# Reading the interface of a minibinder for a Fido domain protein

The target is a bacterial Fido domain-containing protein: MNYLYPDQVLYIHDQVVAVSGGSLGLRDRSILESAVFRPQSSFGGLDLYPDLFTKAAVLCHSLILNHPFVDANKRAAYETLRVFLQINGRDISAKDGDKFDMLLAVSEKKMTVDQIAAWLEAHTKPLR

The starting design is a 63-residue minibinder: MSAFDKSDEELLEFLEKFLAGLEEFFADWSREEKIEFARRLLRNFIDPDDGFSFKTMKERGID

Backbone model:
């Protein structure tokens, strides 16, 4: 299992803003760190999110809902999700409308972590 | 300066710096596979004809 670090996610965010517009700015580094490290969370030595798709889901969910950045939190969360899956051998494969619907539903608090994980499992393919 | 202007060597350097600590993931990747991965990481941000680009996300209220 390969993980992203907070500075990598910040870099992704800054590139997203550079190419698509919006404001740079990290609202709270502790919120960013919490979201980025959450997939590695454990309790009593037990991995709280043992499955790849659940790890990816909690990363995306936390970035979207916790708003670590001033702007572009959803765009950065999607790209972070895509990169996280890619460094773990998966690639998102879905119709554009299904991707938009998923991101809006997450941001509107209509999808749980488990529902996001199920969506990702159904909409990814092997990277290679 | 756009991501499209990067040479193959600049793309490899970017990948090594950006994903430092993931050398085992790339251990069996060819040079061309690494370059294409880096291009996909950077180019998917700015394809104006992509129906799911960061620009179209923003236009549809996905900030």
């Amino acid at each position: 299992m390969n993980y992203l670090y907070p500075d990598q996610v910040l870099y992704i965010h800054d590139q997203v803003v550079a190419v698509s517009g919006g404001s740079l700015g990290l609202r709270d580094r502790s919120i960013l760190e919490s979201a980025v490290f959450r997939p590695q969370s454990s309790f009593g030595g037990l991995d709280l999110y043992p499955d790849l798709f659940t790890k990816a889901a909690v990363l995306c969910h936390s970035l979207i809902l916790n708003h670590p950045f001033v702007d572009a939190n959803k765009r950065a969360a999607y790209e972070t999700l895509r990169v996280f899956l890619q460094i773990n051998g998966r690639d998102i494969s879905a119709k554009d409308g299904d991707k938009f619907d998923m991101l809006l539903a997450v941001s509107e608090k209509k999808m749980t972590v488990d529902q996001i994980a199920a969506w990702l499992e159904a909409h990814t393919k092997p990277l290679r | 300066m756009s991501a499209f202007d990067k040479s193959d060597e600049e793309l490899l350097e970017f990948l090594e710096k950006f994903l430092a600590g993931l050398e085992e993931f790339f251990a069996d990747w060819s040079r061309e596979e690494k370059i294409e991965f880096a291009r996909r990481l950077l180019r998917n941000f700015i394809d104006p004809d992509d129906g799911f680009s960061f620009k179209t996300m923003k236009e549809r209220g996905i900030d």

The site runs across the target's helices, taking in Y11, I12 and V19, the stretch from K74 to I87, and F100 and L103. Its loops contribute N2, L127 and R128. All structures and binding effects here are computed estimates, untested by experiment.

Each candidate makes replacements in the binder and is compared with the working design, the best so far.

## 1. F18D and L22R

Is the F18D/L22R variant predicted to be the better binder?

Result: No, predicted worse. Originally, F18 in helix 1 lies against target Q8, Y11 and I12, and loop residue L22 against target N2 and I87. The candidate cannot be placed reliably, plausibly because charges suit these largely nonpolar contacts poorly.

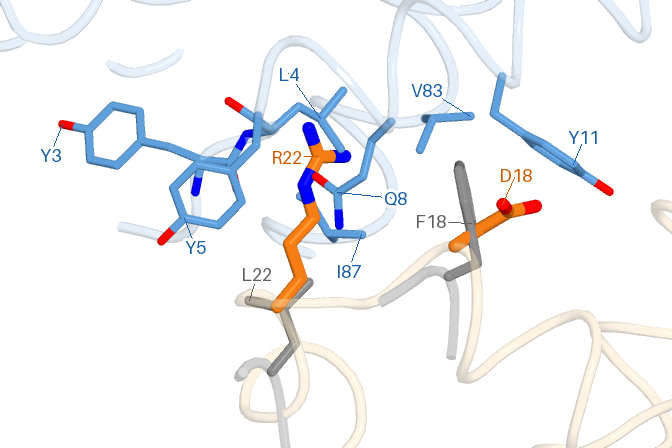
F18D and L22R overlaid on the earlier pose near target Q8, Y11 and I87, with old side chains gray, new ones orange and target residues blue. Throughout, dashed lines are the polar contacts of just the one model drawn; the description keeps to bonds found in a majority of the models.

## 2. E33D and I62N

How do E33D and I62N affect the thermodynamic favourability of binding?

Result: It is predicted to be essentially unaffected. The shorter acid in helix 2 keeps its salt bridge to target R128. Near the binder's end, N62 retains target K74 but loses isoleucine's contacts with F100, L103 and L104, at little apparent cost.

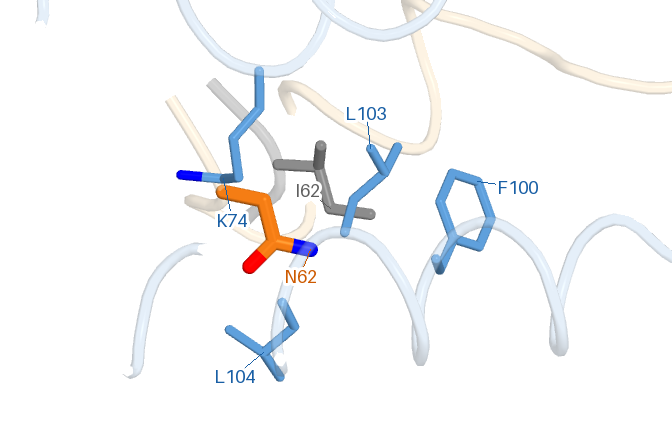
I62N beside target K74, F100, L103 and L104.

## 3. F25Y and M57R

Are F25Y and M57R together positive, negative or null for affinity?

Result: Null, the model suggests. Loop residue 25 still meets target I87, and tyrosine adds hydrogen bonds to the backbone of target Q86 and G89. In helix 3, R57 gives up methionine's contacts with target R75, Y78 and F100. Gain and loss may cancel.

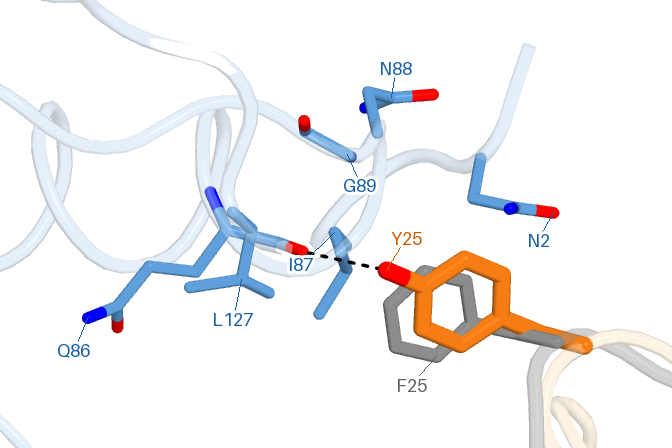
F25Y near target Q86, I87 and G89.

## 4. N44S and I46F

Is the N44S/I46F variant predicted to strengthen or weaken binding?

Result: Neither; predicted binding stays about the same. In helix 2, N44 only grazes target R82, whereas serine hydrogen-bonds to target E79. The larger F46 meets target V19 just as isoleucine does, finding no new partner.

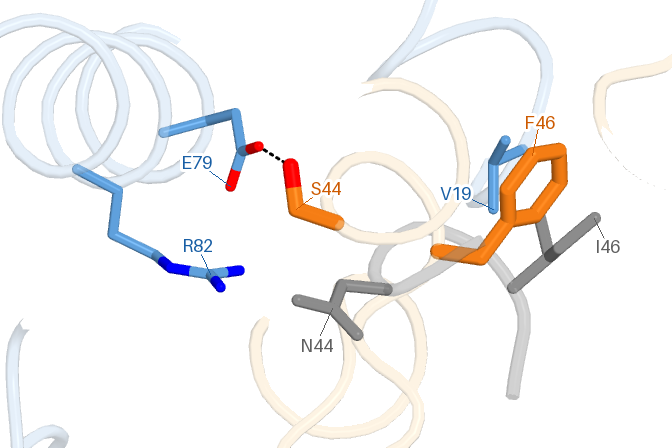
N44S and I46F with target V19, E79 and R82.

## 5. N44Q and R60Y

Are N44Q and R60Y likely to reinforce the interaction?

Result: Yes, it is predicted to be reinforced, and this becomes the working design. Glutamine, longer than asparagine, lies along target R82 and hydrogen-bonds to target Q86. Position 60 in helix 3 contacts target F100 before and after. The extra reach at 44 is a plausible explanation, though neither replacement is tested alone.

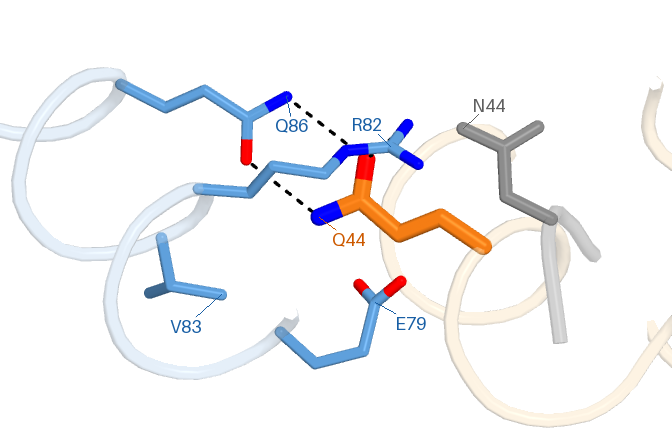
N44Q among target E79, R82, V83 and Q86.

## 6. F25Y and D47P

Does the F25Y/D47P variant make the better predicted binder?

Result: No, predicted worse. Y25 again meets target I87 and bonds to the backbone of Q86. Loop residue D47 has no lasting partner, and proline merely brushes target V19. Elsewhere, binder D28 loses target R128 and binder W29 loses target L127. Proline may strain the loop, but the cause is unresolved.

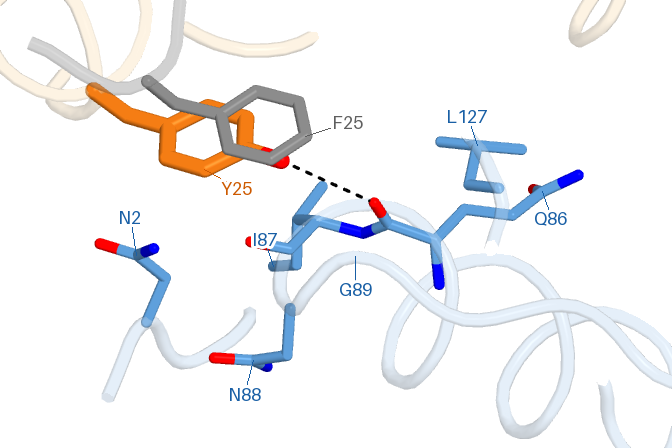
F25Y beside target Q86 and I87.

## 7. A20P and K58E

What do A20P and K58E do to the favourability of binding?

Result: It goes up in the prediction, and both are carried forward. In helix 3, K58 sits against target R75, positive beside positive; glutamate removes that pairing without forming a stable contact. Loop position 20 goes from no contact to grazing target Q8. Relieved repulsion or a stiffer loop could help, although candidates 2 and 3 also lose that pairing without improving.

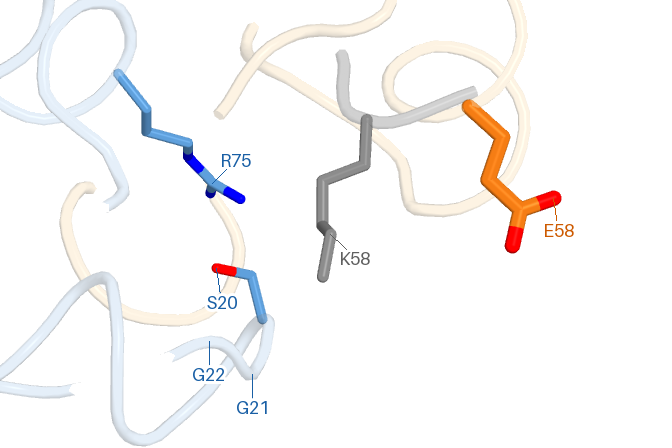
K58E near target S20 and R75.

## 8. F25M and F54H

Would you rate F25M with F54H as positive, negative or null for affinity?

Result: Negative, by prediction. Methionine keeps the contact with target I87 but lacks the flat ring. In helix 3, histidine loses the contact F54 now makes with target S20. Binder D63 also comes close to the like-charged target D71. The individual costs cannot be separated.

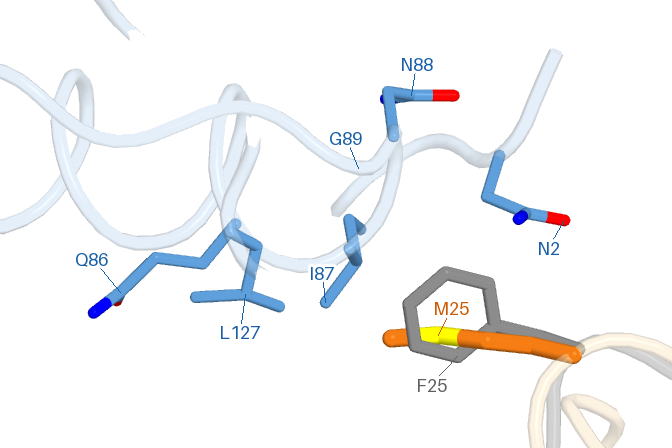
F25M near target I87, N88 and G89.

## 9. F14W and F45L

Should F14W and F45L strengthen or weaken binding?

Result: They are predicted to strengthen it, and both join the working design. In helix 1, F14 rests against target Y11, while tryptophan, with its ring NH, hydrogen-bonds to it. In helix 2, F45 touches target Y11, I12, Q15 and V83, and leucine keeps only I12. Binder F25 gains target G89. The new bond or an easier fit may outweigh the lost surface.

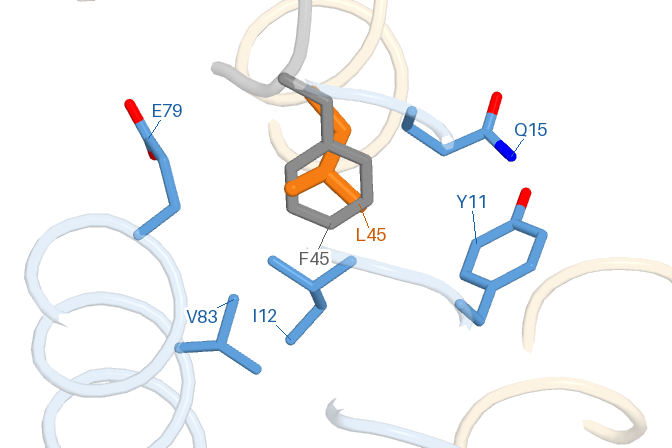
F45L among target Y11, I12, Q15 and V83.

## 10. W29E and F54E

Is the interaction likely to be reinforced by W29E and F54E?

Result: No, the model has it undermined. Loop residue W29 lies against target L127 and R128; glutamate keeps only R128, through a salt bridge, while binder D28 loses its own. E54 leaves target S20, and binder L19 leaves target I87. An added acid probably cannot replace tryptophan's broad surface.

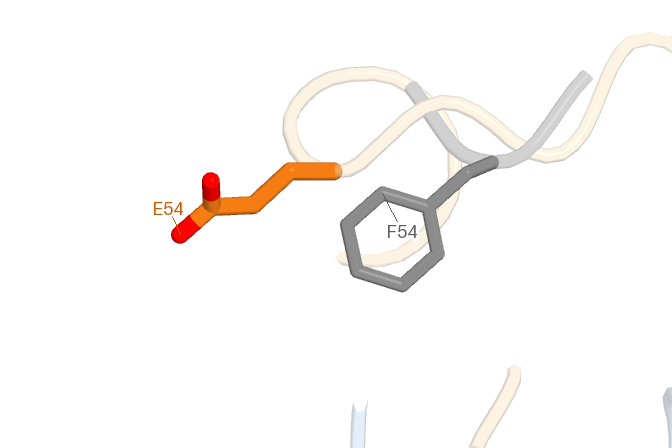
F54E, with the old binder overlaid on the new pose and no target residue near enough to draw.

## 11. I46V and K55E

Is the I46V/K55E variant predicted to bind better?

Result: No, predicted comparable. I46 rests against target Q15, and the smaller valine lightly touches Q15 and V19. Position 55 in helix 3 has no lasting partner with either charge, which may explain the tolerance.

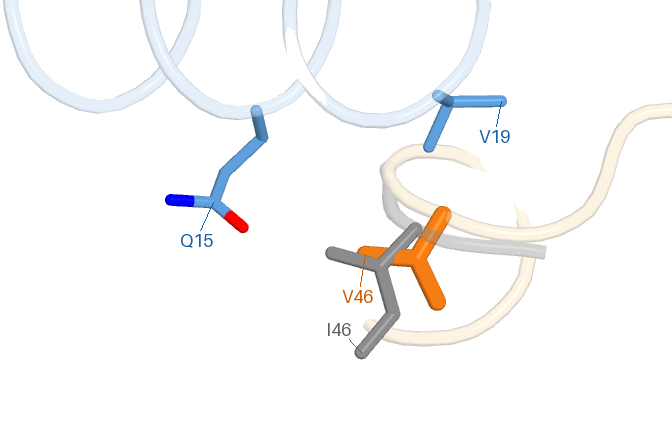
I46V beside target Q15 and V19.

## 12. Q44Y and L45S

How does the favourability of binding respond to Q44Y and L45S?

Result: It goes down sharply in the prediction. Tyrosine abandons glutamine's hydrogen bonds to target R82 and Q86 and lies against target E79. Serine bonds to E79 too, giving up leucine's contact with target I12. The new contacts appear poor substitutes for both the polar network and the hydrophobic fit.

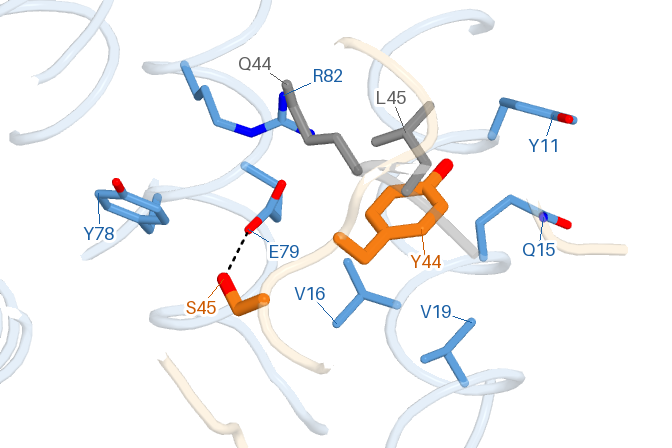
Q44Y and L45S near target Y78, E79 and R82.

## 13. L41V and D63Q

Do L41V and D63Q count as positive, negative or null for affinity?

Result: Null is the prediction. In helix 2, leucine and valine alike only skim target V83 and Q86. At the binder's end, glutamine loses the salt bridge to target K74 and contacts with A72 and N73, but bonds to K74 backbone to backbone. The terminal charge seems dispensable.

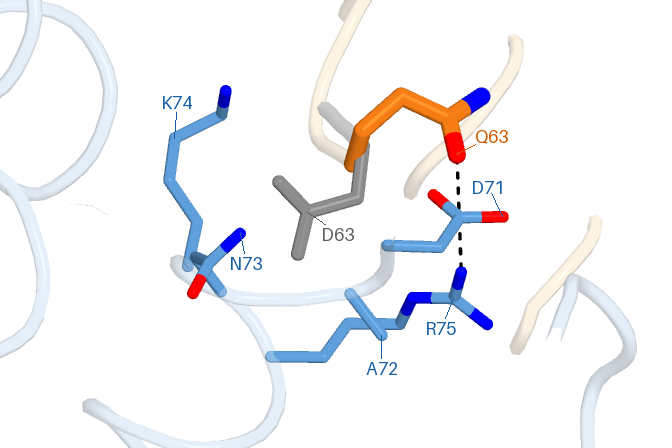
D63Q beside target A72, N73 and K74.

## 14. L22H and W29D

Are L22H and W29D predicted to strengthen or weaken binding?

Result: They are predicted to weaken it greatly. Histidine loses leucine's contacts with target N2 and I87. D29 trades tryptophan's packing against target L127 and R128 for a salt bridge to R128, while binder D28 and E33 lose theirs. As in candidate 10, the new acid appears to displace existing partners.

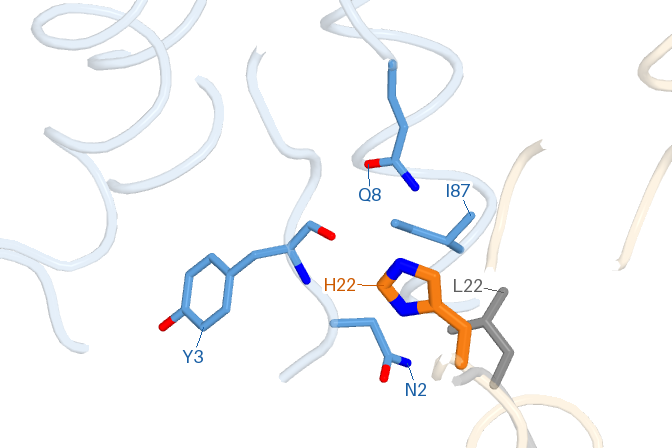
L22H near target N2 and I87.

## 15. L41A and F54M

Are L41A and F54M likely to reinforce the interaction?

Result: No, the model leaves it about as it is. Alanine drops the faint contacts with target V83 and Q86. Flexible methionine keeps target S20 and adds V19, R75 and E79, yet the wider contact brings no net predicted gain.

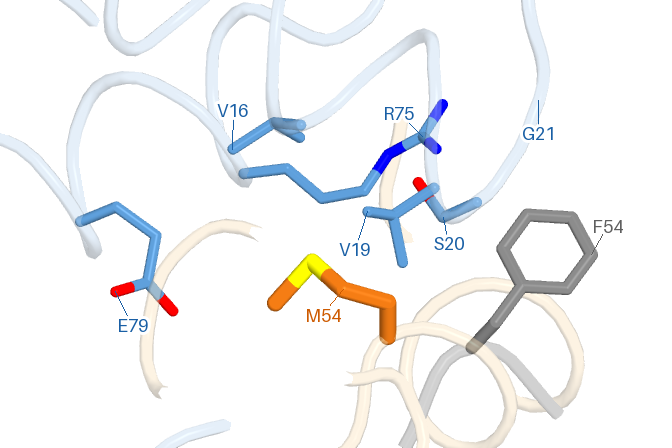
F54M among target V19, S20, R75 and E79.

## 16. F54D and T56I

Is the F54D/T56I variant the better binder by prediction?

Result: No, predicted comparable. Aspartate loses target S20, which binder M57 picks up as it leaves target F100. In helix 3, isoleucine meets F100 as threonine does. Tolerance of an acid at 54 suggests that W29E is the larger problem in candidate 10, though T56I could be compensating here.

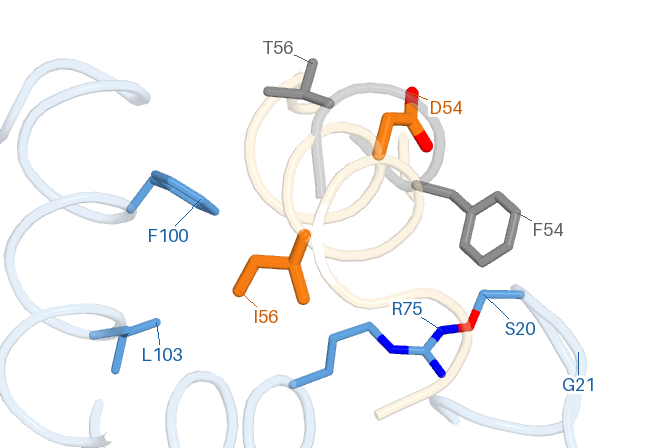
F54D and T56I near target S20, R75 and F100.

## 17. F54V and Y60R

How is the favourability of binding affected by F54V and Y60R?

Result: It is predicted to hold steady. Valine adds target V16, V19, R75 and E79 to S20. Arginine rests against target F100, which Y60 now only brushes, and binder E58 gains a salt bridge to target R75. Undoing R60Y without evident cost hints that N44Q matters more in candidate 5.

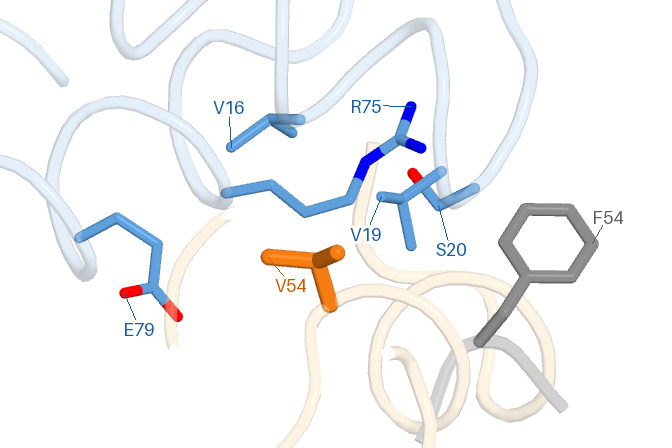
F54V near target V16, V19, S20, R75 and E79, with the old binder overlaid on the new pose.

## 18. R40W and Y60F

Is R40W with Y60F positive, negative or null for affinity?

Result: Negative, the model suggests. In helix 2, tryptophan removes R40's like-charge pairing with target R82 and meets target Q86, D91 and L127. Phenylalanine lies more fully against target F100 than tyrosine does. These changes look helpful, so the contacts leave the decline unexplained.

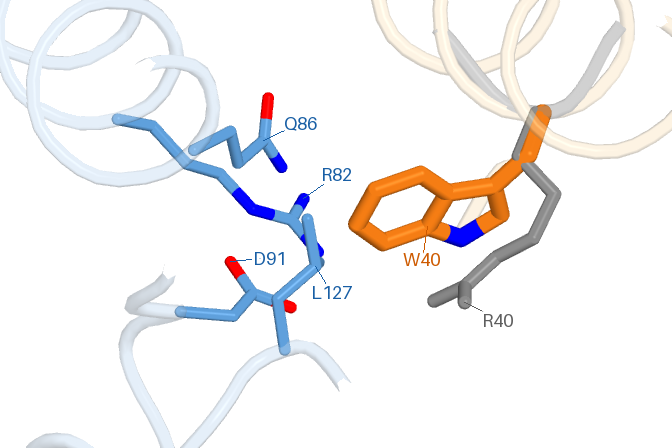
R40W among target R82, Q86, D91 and L127.

## 19. L41Y and P48R

Would L41Y and P48R strengthen or weaken binding?

Result: They are predicted to weaken it greatly, and no reliable bound arrangement emerges. In the working design, L41 skims target V83 and Q86, and loop residue P48 rests against target V19. Since smaller residues are tolerated at 41, tyrosine may crowd the interface; losing proline may also loosen the loop.

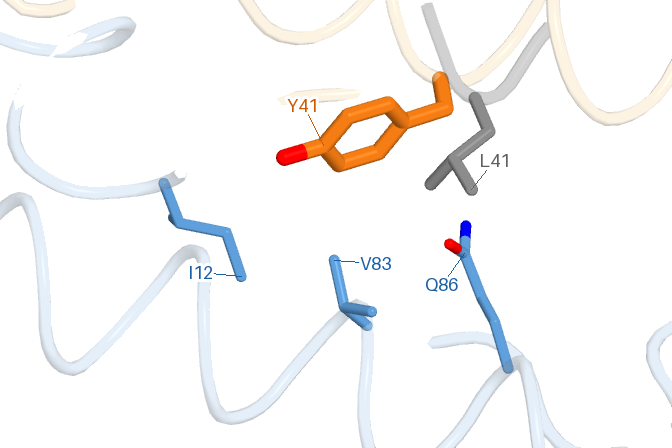
L41Y near target I12, V83 and Q86.

## What this target wants from a binder

The best design is candidate 9, carrying F14W, A20P, N44Q, F45L, K58E and R60Y. It has a confidently modelled interface and is predicted to bind far better than the start.

Its sequence is: MSAFDKSDEELLEWLEKFLPGLEEFFADWSREEKIEFARRLLRQLIDPDDGFSFKTMEEYGID

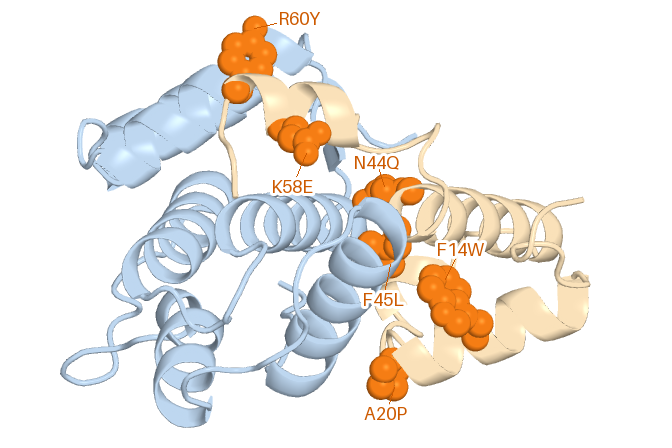
The final complex, with the target pale blue, the binder pale orange and side chains differing from the start as orange spheres.

Because replacements come in pairs, lessons about single positions are inferences. The predictions favor hydrophobic side chains at binder 18 and 45 against target I12, at 22 and 25 against target I87, and at 29 against target L127 and R128. Binder F52 fills a broad patch including target Y78, F100 and L103, but is never varied.

Among polar contacts, they favor tryptophan at 14 bonding to target Y11, glutamine at 44 reaching target R82 and Q86, and the existing acids at 28 and 33 beside target R128. Glutamate at 58 may be preferable to lysine near target R75. Binder positions 46, 54, 55, 62 and 63 appear more forgiving.

The predictions discourage polar or charged replacements at 18, 22, 29 and 45, bulky aromatics at 40, 41 and 44, and arginine in place of P48. An added hydrogen bond or salt bridge is not enough, in these models, when it costs well-placed hydrophobic packing.